# Reading a minibinder interface on a SocA-like Panacea domain

A phenylalanine near the target's amino terminus offers an aromatic ring for packing, in a site otherwise rich in acidic residues and tyrosines. The target is an antitoxin SocA-like Panacea domain-containing protein from Bacteroidales, possibly one domain of a longer chain. All structures and changes in binding here are computed, and none is measured.

Target sequence: MTHFDKLRLTEIVLYILNKTNGLDYYHVFKVIYFANVAHLAKYGSLMVSDDFCALPDGPVPSNLYNCVKGEQFCDKDLQSMLDESVSKGKDDAYYMLEAKREADEEYLSKADIEVLDESISENAYLPYGDLRAKSHGEEWKRAFEQHGRKVVDVIGMAKDGMASDGMIAYIKENLAVEDALS

Starting 72-residue binder: MLSEEEAEALVDKLEELWPHIGYSLIVKVYEKFGQKPSPKEIMKILKMGREEFREAIRELIKRAREERRRRQ

Computed backbone of the complex, before any changes:
């Protein structure tokens, strides 16, 4: 993840928390996941550049997950950005997140806001069991059954989001160009 | 650094992918040419039409070459 990727991810978390007036991290991660799937299927690019891993309870954005959960391999820059911007709620809400400030929408495109608003509307208030079941899509299943690191594939996400064959071709070419620039 | 031919090929490829260019790819283009992106620049490019987008990428490359020349 670039520094800019981490800044955007932080503002995306803030945007969700501003709209929900606080939300537990499980729902936050799934809102981000489904917004990312929709962005990919509609616009041919990722909203979020974080790697998604297939955990038993659904896909999670790996770097965000590690920093929110306090894992020792958390990216230090992302952790600092999140600590300055987001707080944990009350005690029994150890997993609740609250925004310390308004999101800076200069970091967000109209496409980002569209898919975030749609995902918040669809997912933020689903009961845990319903959201968990929804997150166990075909790409999650494929990734979860892999040996080793259970990384969610971008093309698999696009297919779950009902991307057309033409859109999948654009996504593949975008990924190839991005890799060639690395 | 990319050659002039390679840079023009990149510009052509990026225009071909328009409007399905994400912020991540634009950031990579900035980094390839030693430039630091700003949020306003990235989000402005994402809103551009095809011809404006092409010219914006060409201007980025031009700035990078001019900046490199000044350091010589």

In the starting model, the binder's first helix lies along target E173 to L181, and the following loop meets target Y43. The second and third helices flank target F4. Every mutation is in the binder, and each mutant is built on and compared with the running best, initially this starting design.

## 1. G22N+Y23M

Problem: What happens when G22N+Y23M changes the junction of the first loop and second helix?

Solution: The pair is predicted to diminish binding sharply and is dropped. Binder G22 only grazes target S45, while Y23 packs against target F4 and R8 and hydrogen-bonds to D5 and S49. The mutant has no reliable pose, and the pair alone cannot show which mutation matters.

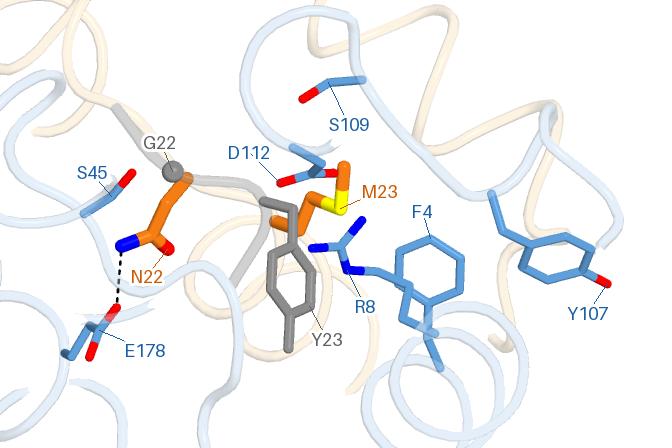
G22N+Y23M near target F4, R8 and S45, with old side chains gray, new ones orange and target residues blue. Only one of the repeated predictions is pictured each time, with dashes for its possible hydrogen bonds; the text counts only contacts that most of the models share.

## 2. Y23M

Problem: How does Y23M fare alone?

Solution: It too is predicted to diminish binding greatly, so tyrosine stays. No dependable pose emerges. Methionine is hydrophobic but has neither a ring nor a hydroxyl, suggesting that the surface around target F4, D5 and R8 needs tyrosine's shape, its polarity or both.

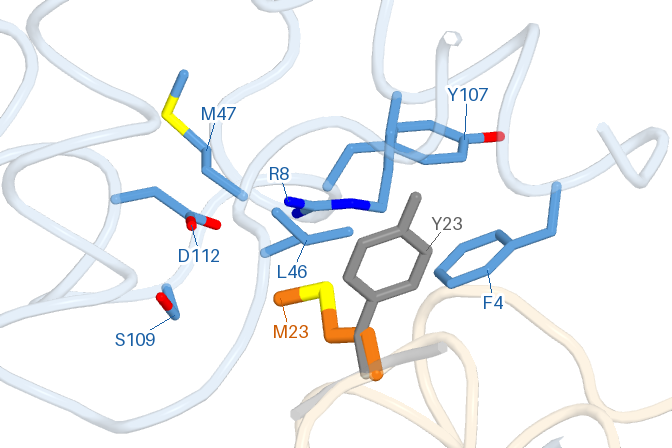
Y23M beside target F4, R8 and Y107.

## 3. L17I+K32L

Problem: What follows from L17I+K32L, in the first and second helices?

Solution: Predicted binding is essentially unchanged, and the pair is not adopted. Isoleucine rests against target E173 and N174 as leucine does, consistent with their similar size. Binder L32 only brushes target L181, where lysine packs, and binder L10 also loses L181. A more hydrophobic residue need not pack better.

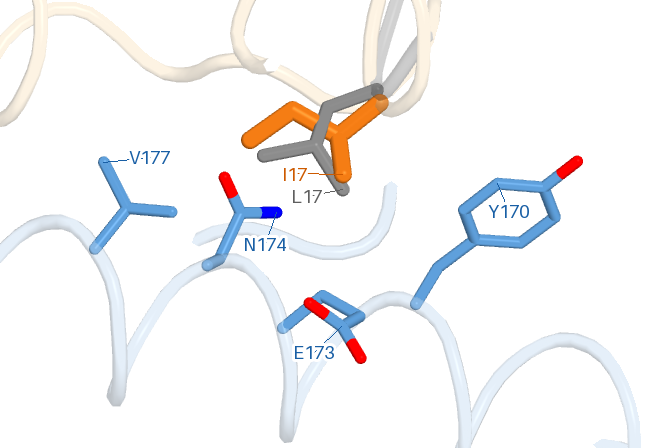
L17I among target Y170, E173, N174 and V177.

## 4. L46N

Problem: What does the polar substitution L46N do in the third helix?

Solution: The mutation is predicted to diminish binding and is discarded. Binder L46 has only a glancing contact with target S109, and the mutant's placement is uncertain, so contacts explain little. Asparagine favors helices less than leucine and may unsettle the binder itself.

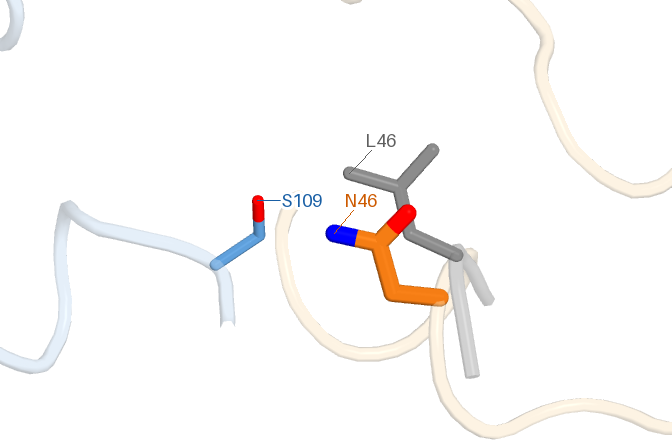
L46N near target S109.

## 5. M43K

Problem: How does the third helix respond to the positive charge of M43K?

Solution: M43K is predicted to boost binding and joins the running best. Methionine packs against target Y107, L108 and S109. Lysine instead hydrogen-bonds to the backbone of E105 and L108 and leans on E106. Its amino group probably suits these backbone carbonyls, to which methionine cannot donate a hydrogen bond.

Binder Y23 also gains packing with target Y107 and a hydrogen bond to the E106 backbone, while binder L17 reaches target V177. The cost is the salt bridge from binder K40 to target E106.

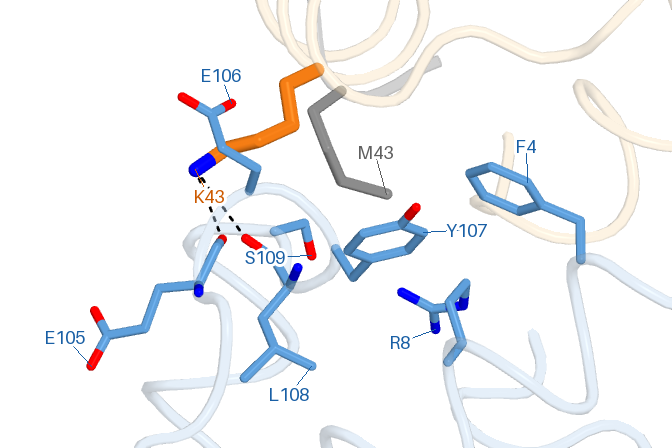
M43K beside target E105, E106, Y107 and L108.

## 6. G22N

Problem: With K43 in place, what is the effect of G22N alone?

Solution: The prediction is for greatly diminished binding, and glycine is retained. The mutant cannot be placed with confidence. Losing glycine's faint contact with target S45 hardly explains this, but the loop may depend on its small size or backbone freedom.

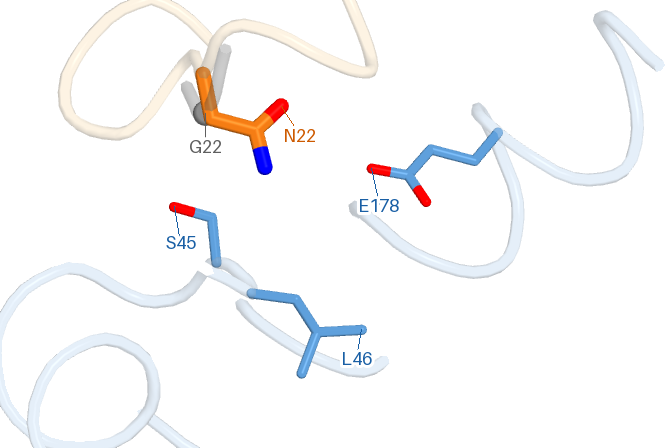
G22N near target S45, L46 and E178.

## 7. E31F+P37R

Problem: What comes of E31F+P37R, in the second helix and the loop after it?

Solution: Together they are predicted to diminish binding severely, and neither is kept. Binder E31 lies against target T2, and P37 against target F4. The mutant lacks a trustworthy pose. A bulky ring might crowd T2, or arginine might undo proline's rigid packing, but these effects cannot be separated.

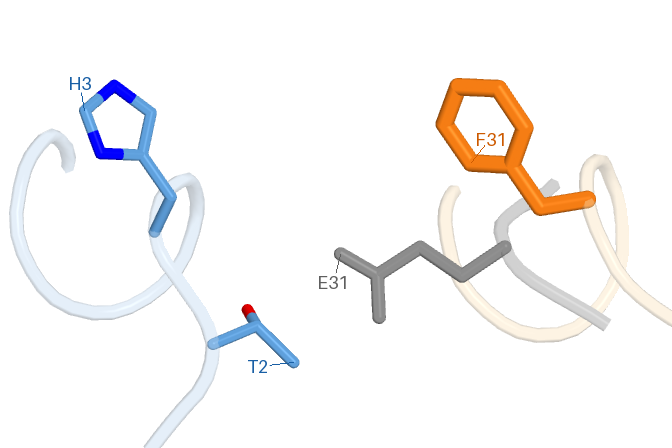
E31F near target T2 and H3.

## 8. K28L

Problem: What if K28L removes a charge from the second helix?

Solution: Binding is predicted to diminish steeply, so lysine remains. In the running best, binder K28 packs against target E178 and L181 and hydrogen-bonds to S182. The mutant yields no reliable pose. Leucine offers hydrocarbon for L181, but probably misses the reach and charged tip that suit the polar neighbors.

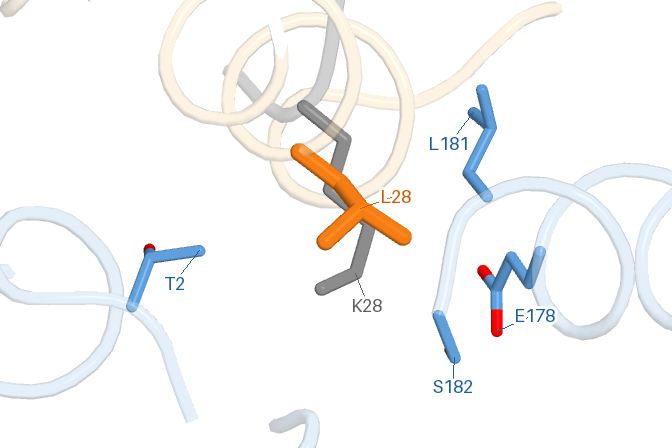
K28L among target E178, L181 and S182.

## 9. H20F+V29E

Problem: How does H20F+V29E, in the first loop and second helix, affect binding?

Solution: This mutant is predicted to diminish binding greatly and is set aside, with its pose unresolved. Binder H20 nestles against target Y43, M167 and Y170, hydrogen-bonds to the Y43 backbone, and bonds to N174 through its own backbone. Phenylalanine lacks histidine's polar ring nitrogens. However, V29E puts a charge where valine skims target L181, so either mutation could be responsible.

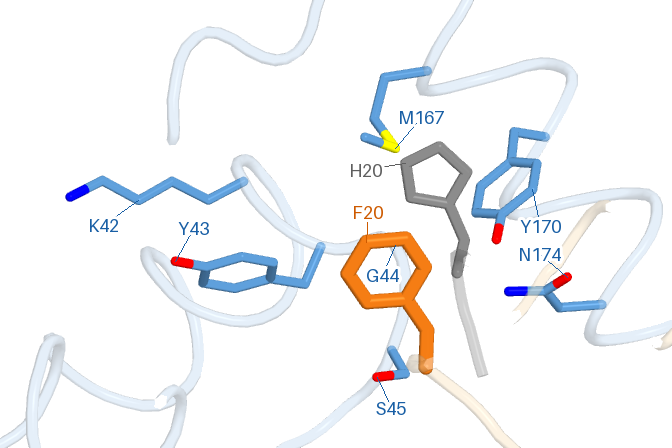
H20F among target Y43, M167, Y170 and N174.

## 10. I21V

Problem: What does shortening a loop side chain with I21V do?

Solution: A boost in binding is predicted, and V21 enters the running best. Isoleucine lightly touches target S45 and N174, and valine only N174. Binder L17 loses target V177, and binder S24 loses a hydrogen bond to target S49. These contacts do not explain the gain, though less bulk may help the loop settle.

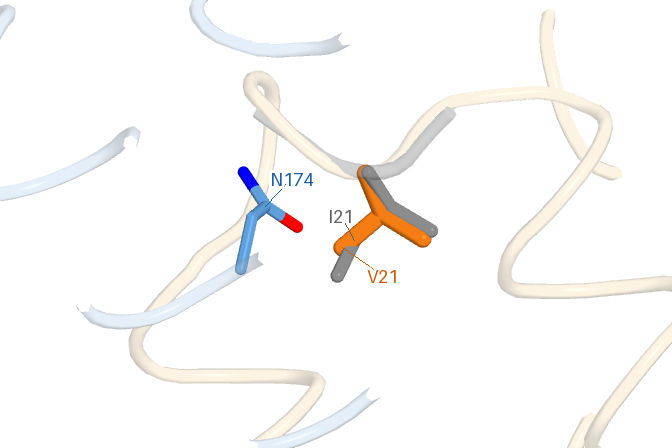
I21V near target N174.

## 11. K40R

Problem: How does K40R, which preserves charge in the third helix, compare?

Solution: Predicted binding stays about level, and the running best is unchanged. Lysine packs against target E106, whereas arginine scarcely reaches it. That contact seems to contribute little.

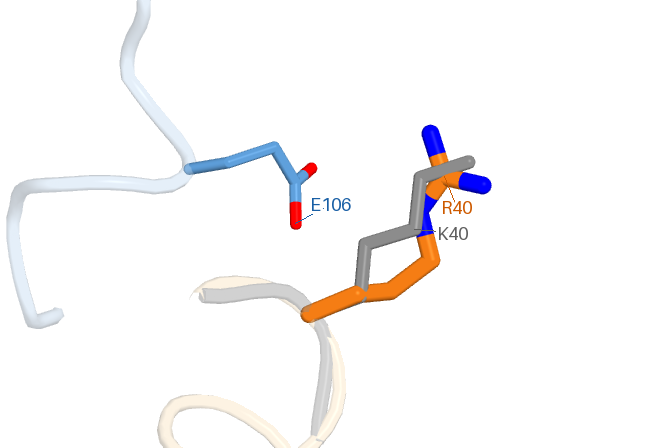
K40R near target E106.

## 12. Y23L+L25N

Problem: What results from Y23L+L25N at the start of the second helix?

Solution: The pair is predicted to diminish binding drastically and is not carried forward. Binder Y23 now packs against target F4, R8 and Y107 to S109 and bonds to the E106 backbone, while binder L25 covers target V177 and E178. No convincing pose is found. Leucine, like methionine, lacks tyrosine's ring and hydroxyl, but polar asparagine beside V177 could also contribute.

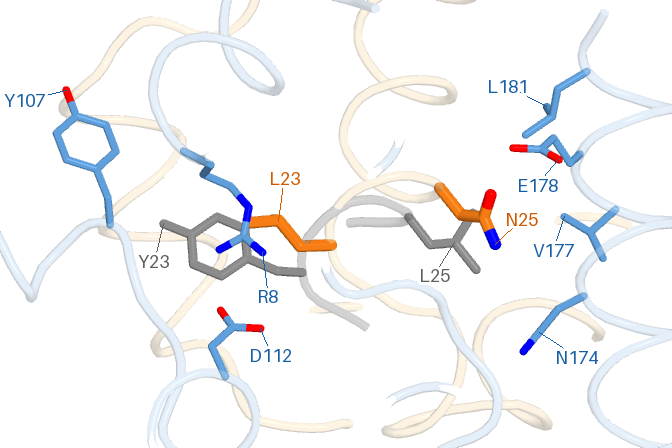
Y23L+L25N near target R8, Y107, V177 and E178.

## 13. G22N

Problem: What does G22N do now that its neighbor is V21?

Solution: Again it is predicted to diminish binding greatly, and G22 stays. This time the model shows asparagine going beyond glycine's light touch, packing against target S45 and hydrogen-bonding to the L46 backbone. Binder L17 regains target V177, but binder H20 loses target M167 and binder L25 loses V177. The added side chain may displace its neighbors, so a new hydrogen bond is no guarantee of improvement.

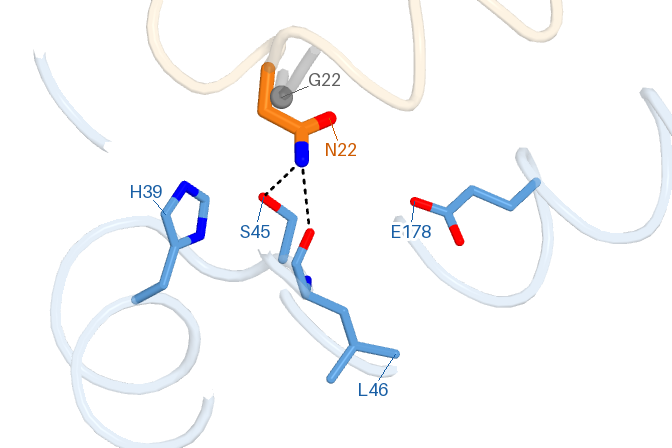
G22N beside target H39, S45 and L46.

## 14. G22N+Y23M

Problem: How does G22N+Y23M behave with V21 and K43 present?

Solution: Sharply diminished binding is the prediction, and the pair is discarded. Binder N22 again engages target S45 and L46, and the H20 and L25 contacts are again lost. M23 keeps tyrosine's packing partners but not its bond to the target E106 backbone. Binder S24 regains target S49, but binder K13 leaves target V177 and binder E16 approaches the like-charged target E173. Since G22N alone is so costly, methionine's share is unclear.

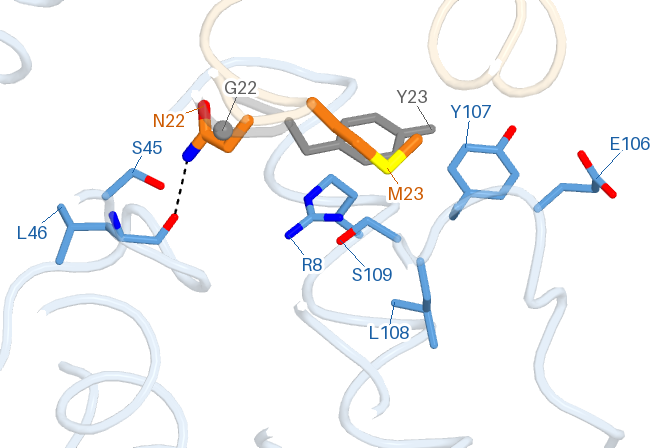
G22N+Y23M beside target R8, S45, L46 and E106 to S109.

## 15. P19G+K40R

Problem: What happens when P19G+K40R changes the first loop and third helix together?

Solution: The combination is predicted to boost binding and becomes the running best. Proline has no steady target contact, while glycine grazes target Y43. R40 again trades lysine's packing on target E106 for a faint touch. Binder L17 gains target Y170, the binder H20 backbone bonds to target S45, and binder S24 recovers its bond to target S49.

K40R alone makes little difference on this same background, which points to P19G, although it is never tested alone. Replacing rigid proline may let the loop seat more closely.

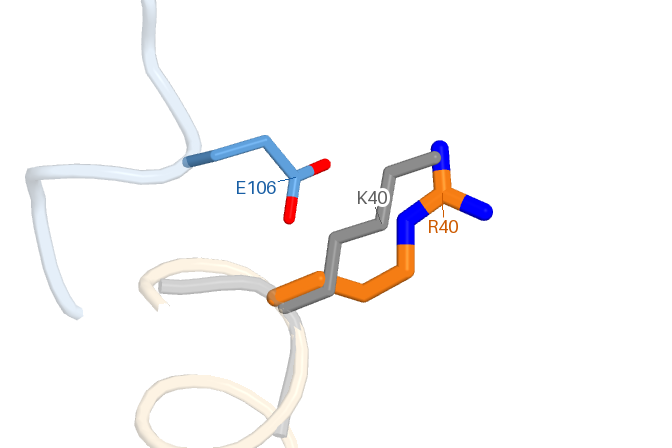
K40R near target E106.

## 16. H20I+K32M

Problem: What is the effect of the hydrophobic substitutions H20I+K32M?

Solution: They are predicted to diminish binding greatly, and both are left out. Binder H20 sits among target Y43, M167 and Y170, and K32 rests on target L181. The mutant's pose is unreliable. Isoleucine cannot make histidine's side-chain hydrogen bond, and position 32 tolerated leucine in an earlier pair, so H20I is the likelier cause, though it is not isolated.

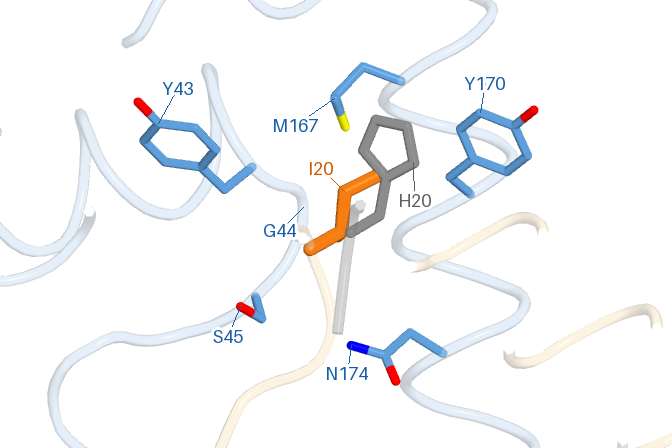
H20I among target Y43, S45, M167, Y170 and N174.

## The final design

The best design overall is mutant 15, carrying P19G+I21V+K40R+M43K. Its interface is modelled with confidence, and it is predicted to bind far better than the start.

Final sequence: MLSEEEAEALVDKLEELWGHVGYSLIVKVYEKFGQKPSPREIKKILKMGREEFREAIRELIKRAREERRRRQ

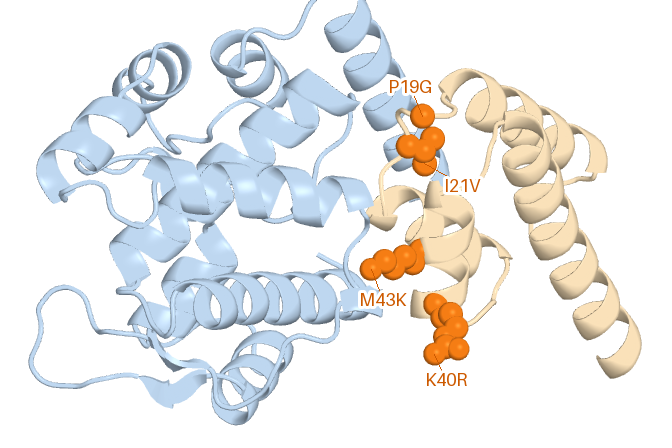
The whole final complex, with the target pale blue, the binder pale orange and side chains that differ from the start as orange spheres.

## What this target wants

The predictions favor tyrosine at binder position 23, packed between target F4, R8 and Y107 to S109, with binder V27, P37 and P39 also surrounding F4. At binder position 43 they favor lysine, whose tip can bond to the backbone of target E105 and L108.

In the binder's first loop, they favor glycine at 22, valine at 21 and probably glycine at 19. Histidine at 20 combines packing against target Y43, M167 and Y170 with hydrogen bonding, though its replacements appear only in pairs.

Along the target helix from E173 to L181, the models pair binder K13 with E173, place L10, L17 and L25 as hydrophobic packing partners, and favor a long, charged lysine at 28. Binder positions 17, 32 and 40 appear to allow some variation.

The predictions argue against asparagine at binder positions 22 and 46, and against trading Y23, K28 or probably H20 for a purely hydrophobic side chain.